Designing a minibinder against a Streptomyces ester cyclase

The target is an ester cyclase from an unclassified Streptomyces.

Target sequence: MSSTLQRAGDVNLTENKAVVQSFVDAWNTRDFDRFAELMGEGAVLRIGGGIVPCDPAATRAIASEWTTAFPDWRFDLLALVAEDDLVVAHMPYSGTHQHAINGIPATGRSCVVDEIVIFRLADQKIAEAWEVYDEAGMWRQLGVDQVATPK

Starting binder sequence: MREERREEFFEYARQIARILKRMIKRGNKKAKKLFDYLYDIVTKYSPEDKEDRERFLRLLFES

Modelled complex:
Amino acid sequence: MSSTLQRAGDVNLTENKAVVQSFVDAWNTRDFDRFAELMGEGAVLRIGGGIVPCDPAATRAIASEWTTAFPDWRFDLLALVAEDDLVVAHMPYSGTHQHAINGIPATGRSCVVDEIVIFRLADQKIAEAWEVYDEAGMWRQLGVDQVATPK
Amino acid sequence: MREERREEFFEYARQIARILKRMIKRGNKKAKKLFDYLYDIVTKYSPEDKEDRERFLRLLFES
């Protein structure tokens, strides 16, 4: 193996995984200052075909809204794989729906939702993230048949 | 709106699958497990077009 290039690549992959681990830990401990700090300048979450940039105040507001609705919201970081500037994480989430969110009244029910997120890292911070998750499964577990109708 | 979200979902899944397939070729057991979880998520996704879902799954997981 080429020792110089391989070692530099291995260190970068290890550092990138550590950033993702810290990002998840910051959410799980409600350290939203640290959570926002781990996002690079202009970092965006790609949702619904658009880019929604997050600044620290916006990040805290969004996190507060979701953790108010699901006070026990938690990610379980089960596996990470890294390549180049990307980290792919298997990180299902769980929570109990205790307050209204997105027009949906509290159901009092719990869910565990499978999720994979791909993160792009730059300068030891998250530059972008994309998610794939079982959204229909989430609402089914919460009993959303009564609130949202599938097509 | 739902069409754009569906396209992003499958594009993101495809990107993730490519990375995982490369690592699986190298014998990475963690990547294989992630690929299985990705497959489960995609099959549970509620697309409007069954034929499109089946074609996408073939392209995503058989190439």

Every structure here is a computed model, and every binding outcome is a prediction drawn from those models rather than a measurement.

Q: How does predicted binding shift, if at all, with the E8→L/I41→G variant of the binder?

A: It shifts downward, and the variant has no reliable pose. Binder E8, in helix 1, has no steady target contact to lose, but I41, in helix 2, rests against target D114, E115, V132 and Y133. Glycine removes that side chain and tends to loosen helices, making it the likelier cause. The starting binder remains the working design.

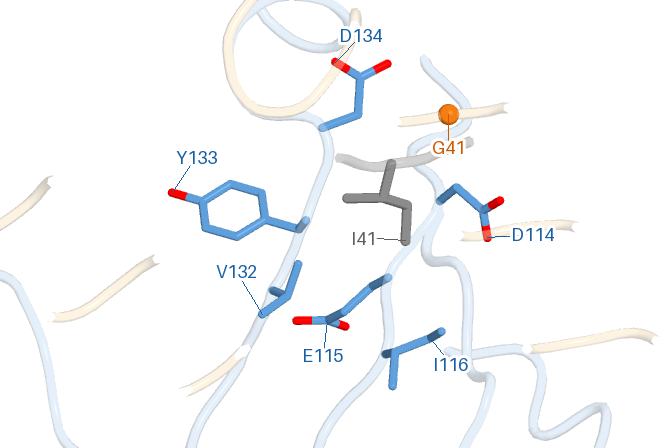
I41→G is laid onto the earlier pose near target D114, E115, V132 and Y133, with the old side chain gray, the new one orange and target residues blue. Throughout, dashed lines are the polar contacts of just the one model drawn; the text follows the consensus of the predictions, so the two can differ.

Q: Will Y12→S let the binder engage the target more strongly?

A: Yes, more strongly, the model predicts. In helix 1, the tyrosine lies against target R46 and W130, whereas serine hydrogen-bonds to the backbone of G48 in a target loop. A smaller polar side chain may let the helix settle more comfortably here, even though binder K44 loosens its contact with target D134. This variant becomes the working design.

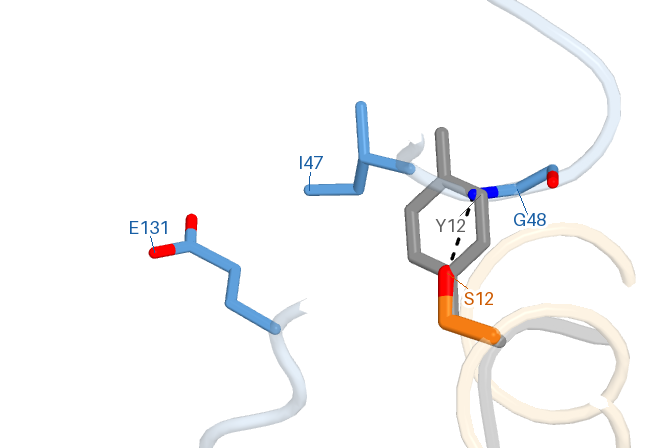
Y12→S is shown near target I47, G48 and E131, with the old binder laid onto the new pose.

Q: Does R5→Y/R26→Q/Y45→W tend to improve or spoil binding?

A: It is predicted to spoil it badly, leaving no dependable pose. Binder R5 and R26, at opposite ends of helix 1, form salt bridges, the first with target E135 and the second with E83 and D84. Neither replacement carries a charge. In helix 2, Y45 only grazes target D134, and tryptophan adds bulk there. Any of these could contribute, and none is kept.

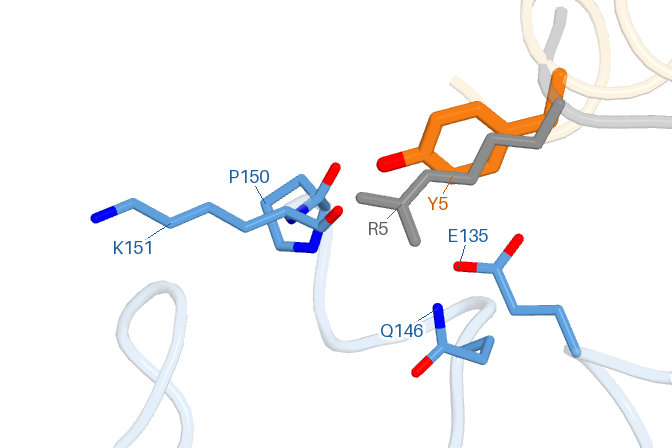
R5→Y is laid onto the earlier pose beside target E135, Q146, P150 and K151.

Q: Does K44→L make the binder bind the target better?

A: No, predicted binding stays about the same. The lysine, in helix 2, only brushes target D114, D134 and R140. Leucine leans on D134, and the neighboring binder Y45 gains a hydrogen bond to that residue. Binder L38 also reaches target V132, while I41 loses target I116. The changes may roughly cancel, and the working design keeps its lysine.

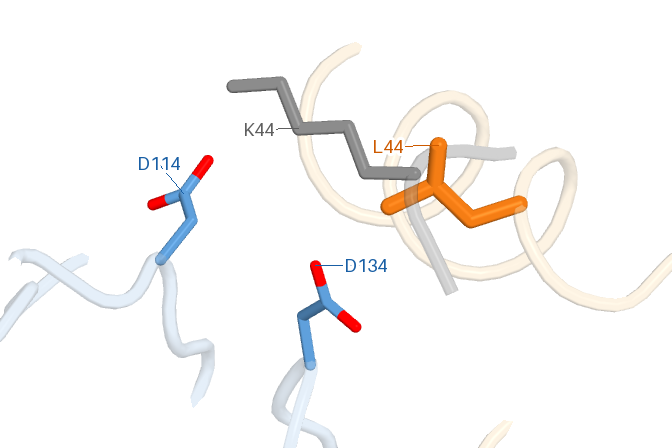
K44→L is shown next to target D114 and D134.

Q: Which way, if any, does binding move with I41→V/K44→H?

A: It moves sharply downward in the prediction, and no trustworthy pose emerges. Valine shortens the helix 2 side chain that spans target D114, E115, I116 and Y133, and histidine puts a ring where the lysine barely reaches the target. Losing reach at binder position 41 is a plausible cause, though histidine may share the blame. Both replacements are dropped.

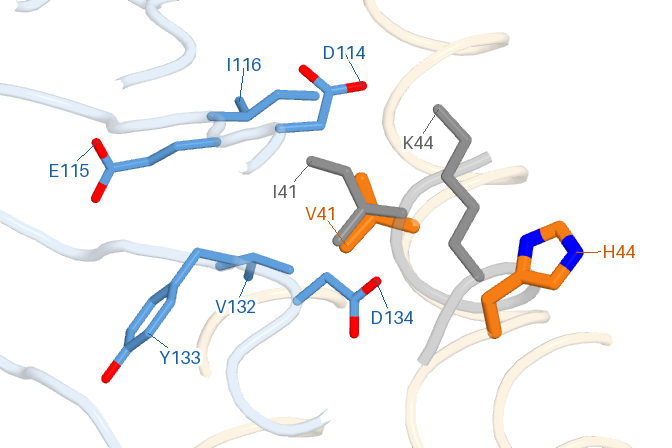
I41→V/K44→H is shown near target D114, E115, I116, V132, Y133 and D134.

Q: Will L34→I/Y37→N give the binder a firmer hold?

A: No, the modeled hold is about as firm. Both positions are in helix 2. L34 covers target V81, V88 and H90, and isoleucine keeps the valines while trading H90 for A79 and I116. Asparagine preserves the tyrosine's contact with H90 and adds a hydrogen bond to it. These target strands seem to accept either hydrophobic shape at binder position 34. The working design is unchanged.

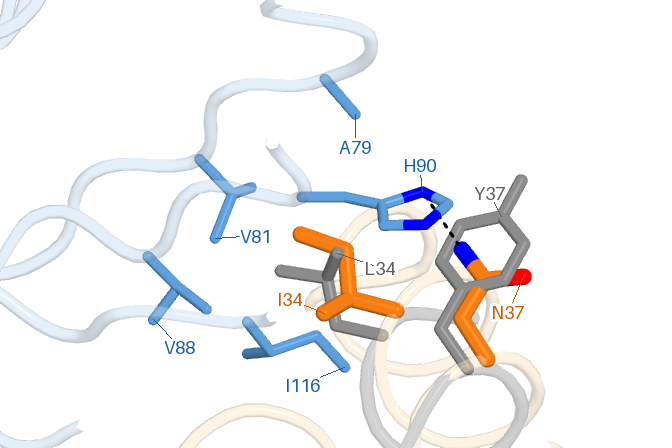
L34→I/Y37→N is shown against target A79, V81, V88, H90 and I116.

Q: Is R5→E/Q15→F/I19→V likely to help or harm binding?

A: It is predicted to help a great deal. All three lie in helix 1. Binder Q15 touches only target W130, while phenylalanine reaches L86, I118 and W130, a nonpolar patch well suited to an aromatic ring. Valine at 19 keeps the isoleucine's contact with I118 and adds L86. Glutamate at 5 gives up arginine's links to target E135, P150 and K151 and lies against G48 and G49.

Better coverage of the nonpolar patch is an appealing explanation, but no replacement is tested alone. All three enter the working design.

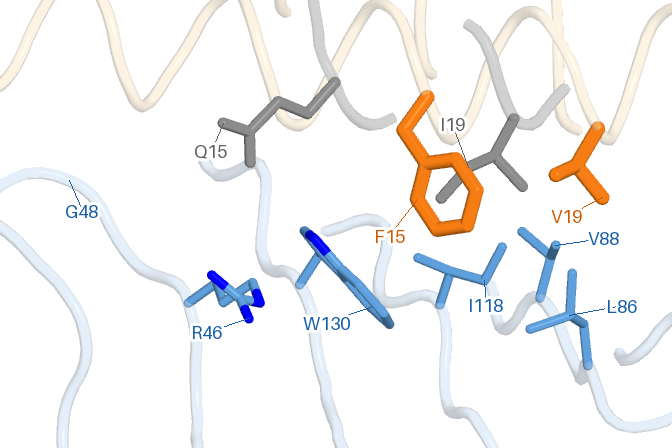
Q15→F/I19→V is shown among target L86, V88, I118 and W130.

Q: Does F9→Q/I41→R strengthen binding?

A: No, predicted binding is far worse. Binder F9, in helix 1, and I41, in helix 2, both press on target V132. Glutamine moves to Y133 and hydrogen-bonds to its backbone. Arginine keeps D114 and forms a salt bridge with D134, but lets go of E115, V132 and Y133. The new polar bonds apparently cannot repay the lost hydrophobic cover on V132, and the variant is discarded.

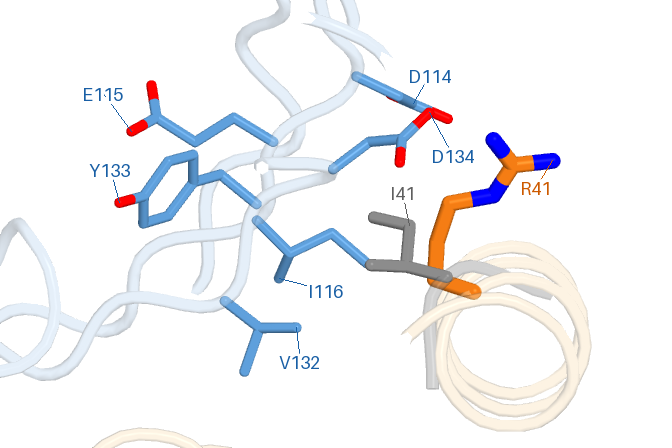
I41→R is shown near target D114, E115, V132, Y133 and D134.

Q: How does binding shift, if at all, with E8→N/S12→N/S63→N?

A: It shows no real shift in the model. In helix 1, binder position 8 swaps a hydrogen bond to the backbone of target G50 for one to G48. Asparagine at 12 stays against target W130, as serine now does, and adds hydrogen bonds to the R46 and E131 backbones. Position 63, at the binder's tail, makes no lasting contact either way. The extra bonds may only replace bonds to water. Nothing carries forward.

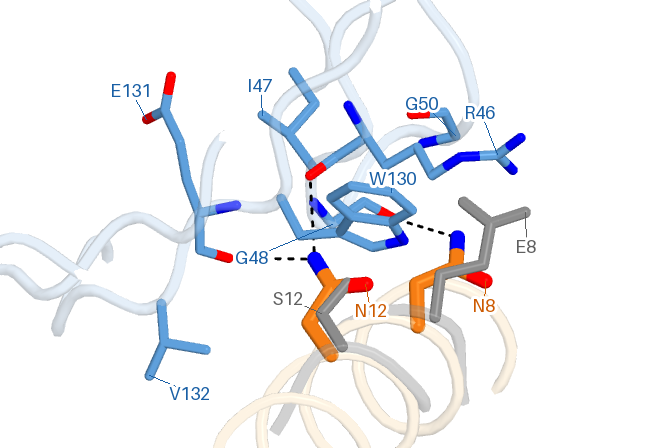
S12→N/E8→N is shown near target R46, G48, G50, W130 and E131.

Q: Will V19→D/M23→F/N28→H let the binder engage the target more strongly?

A: No, it is expected to engage far less strongly. In helix 1, aspartate takes over valine's contacts with target L86 and I118, placing a charge against nonpolar side chains, which is probably costly. Phenylalanine at 23 trades target A82 for V88, and histidine in the following loop settles on V81 and hydrogen-bonds to E83. Meanwhile, binder F15 loses target L86, and R22 switches its salt bridge from target E83 to D84. The working design stands.

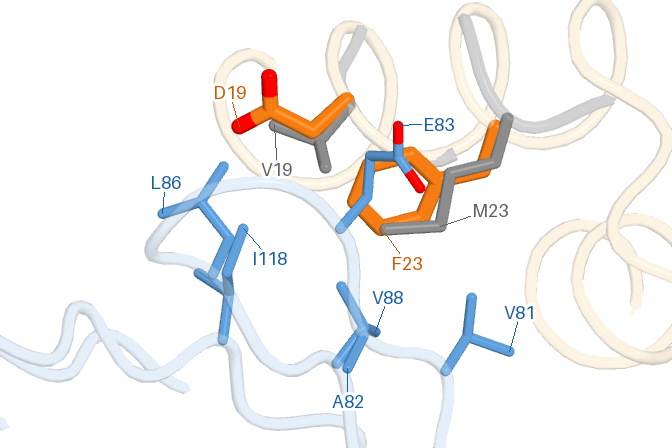
M23→F/V19→D is shown against target V81, E83, L86, V88 and I118.

Q: Does A13→R/F15→M tend to improve or spoil binding?

A: It spoils predicted binding severely. In helix 1, methionine retains only W130 of the phenylalanine's target partners, abandoning L86 and I118. Arginine at 13 presses on target V132, which alanine hardly reaches, and binder F9 loses that contact. Both replacements seem to disturb hydrophobic packing, and neither is adopted.

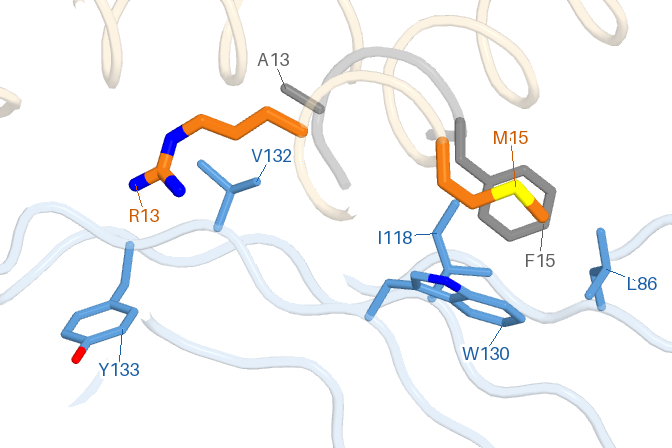
F15→M/A13→R is shown near target L86, I118, W130 and V132.

Q: Does M23→L/K44→L make the binder bind better?

A: Yes, predicted binding goes up. Leucine at 23, late in helix 1, keeps target V81 and E83 but releases A82. Leucine at 44 stays against target D134, without the salt bridge that lysine makes in the working design. The contacts do not readily explain the gain. K44→L alone changes little in an earlier design, which hints at position 23, but the surroundings have since changed. Both leucines join the working design.

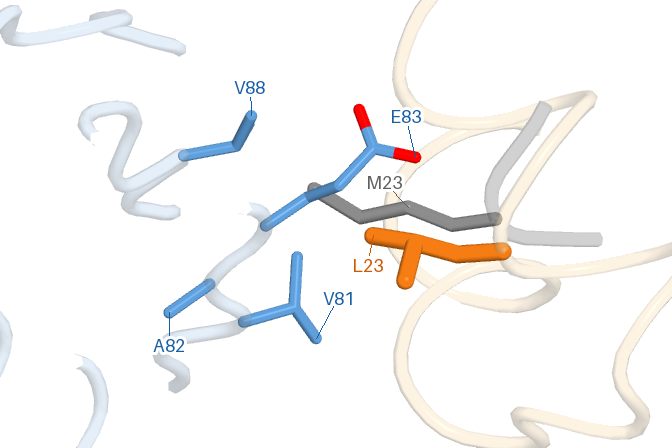
M23→L is shown beside target V81, A82, E83 and V88.

Q: What shift in binding, if any, comes with Y37→N alone?

A: Essentially none is predicted. In helix 2, asparagine again touches target H90 as tyrosine does and adds a hydrogen bond, while binder I41 picks up target I116. A small polar group appears to serve about as well as a ring beside this histidine. The working design keeps tyrosine.

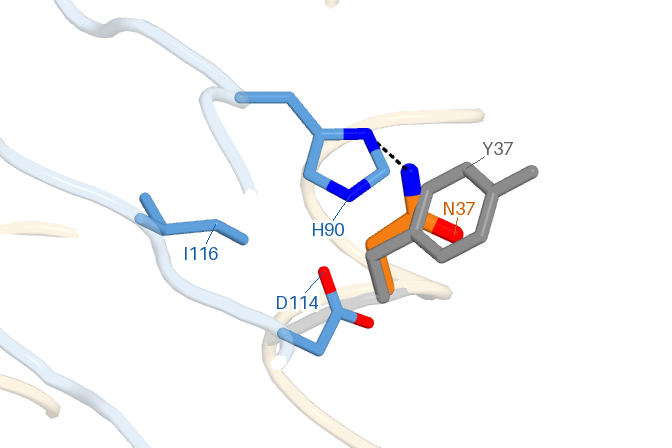
Y37→N is shown near target H90, D114 and I116.

Q: Will E11→K/S12→N/D36→E tighten the binder's grip?

A: No, the computed grip is weaker. Binder positions 11, in helix 1, and 36, in helix 2, have no steady target contact before or after. Asparagine at 12 again bonds to the backbones of target R46 and E131. Elsewhere, binder E8 loses target G49, and binder Y45 loses its hydrogen bond and packing with target D134. Those losses may matter, but their cause is unclear, since S12→N also appears in a variant with little effect. The replacements are set aside.

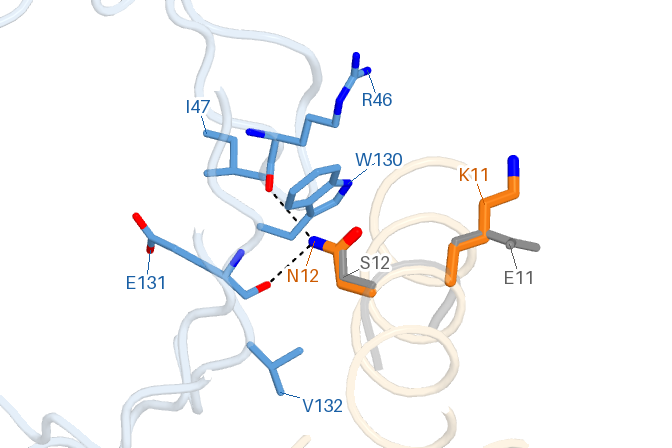
S12→N/E11→K is shown near target R46, I47, W130, E131 and V132.

Q: Is K30→D/Y37→N likely to improve or spoil binding?

A: It seems to do neither in the model. Binder K30, early in helix 2, only skims target L80 and V81, and aspartate only skims V81, which may be why reversing the charge matters so little. Asparagine at 37 repeats its hydrogen bond to target H90. The working design stays as it is.

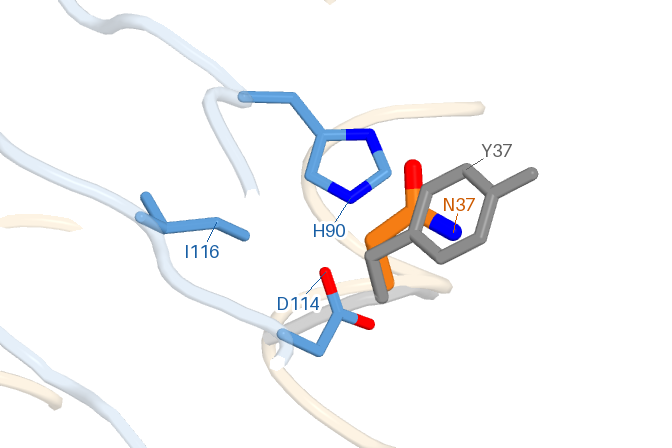
Y37→N is shown with target H90, D114 and I116.

Q: Does E8→Q/A31→F/L34→Q make binding better?

A: No, predicted binding falls steeply. In helix 2, L34 covers target V81, V88, A89 and H90, while glutamine keeps only H90, with a hydrogen bond. Phenylalanine at 31 moves onto target A79, V81 and V88, a surface alanine scarcely reaches. In helix 1, glutamine at 8 adds target R46 and G50 to its G49 contact, but binder I16 and L20 lose target I116 and V88, respectively. A polar residue at 34, crowding by the ring, or both may be responsible. The variant is not kept.

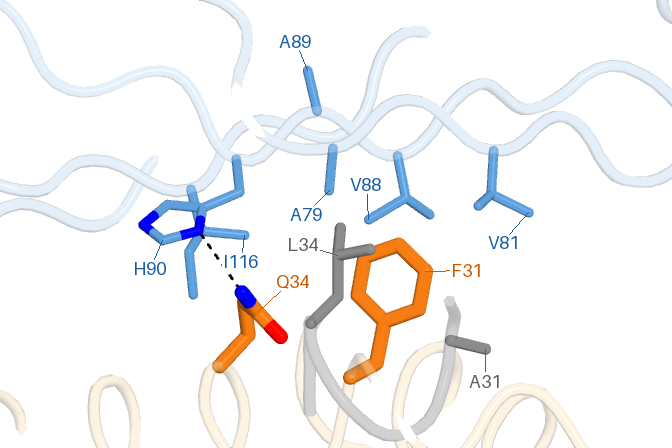
L34→Q/A31→F is shown against target A79, V81, V88, A89 and H90.

Q: How does binding shift, if at all, with M1→L/R26→S/N28→G?

A: The prediction shifts downward. The binder's first residue loses its backbone hydrogen bond to target T149, serine at the end of helix 1 loses arginine's salt bridge to target E83, and glycine in the next loop gives up a faint touch on V81. Binder R22 also stops packing on E83. A looser hold on that glutamate may contribute, and the working design is retained.

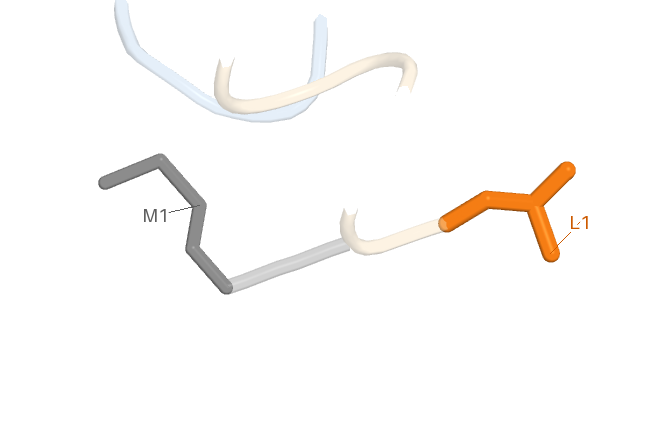
M1→L is shown with the old binder laid onto the new pose, and no target residue is near enough to be drawn.

The best design overall is the working design, carrying R5→E/Y12→S/Q15→F/I19→V/M23→L/K44→L. It is predicted to bind far better than the starting binder, with a confidently modeled interface.

Final binder sequence: MREEEREEFFESARFIARVLKRLIKRGNKKAKKLFDYLYDIVTLYSPEDKEDRERFLRLLFES

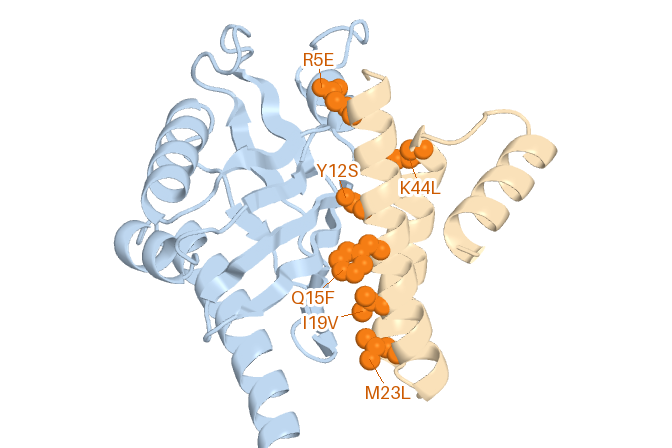
The final complex is shown with the target pale blue, the binder pale orange and the side chains that differ from the start as orange spheres.

The predictions favor a binder that covers the target's strands with hydrophobic side chains. Helix 1 offers F15 to target L86, I118 and W130, with V19 alongside, while I16 meets I116, I118 and V132. Binder F9, L38 and I41 also gather on target V132, with I41 extending to D114, E115 and Y133. Target V81 and V88 suit leucine or isoleucine at binder position 34, with L20 and L23 nearby.

At the edges, the models favor serine over tyrosine at binder position 12, near target W130 and the G48 loop. They also favor keeping binder R22 and R26 paired with target E83, and Y45 bonded to target D134, though none of these is tested alone. Binder position 37 accepts tyrosine or asparagine beside target H90, and position 44 accepts lysine or leucine beside D134.

The predictions argue against shrinking binder I41, giving up the ring at 15, or putting polar or charged side chains at 9, 19, 34 or 41, although each warning comes from combined replacements. In these models, a new hydrogen bond or salt bridge is a poor trade for hydrophobic cover.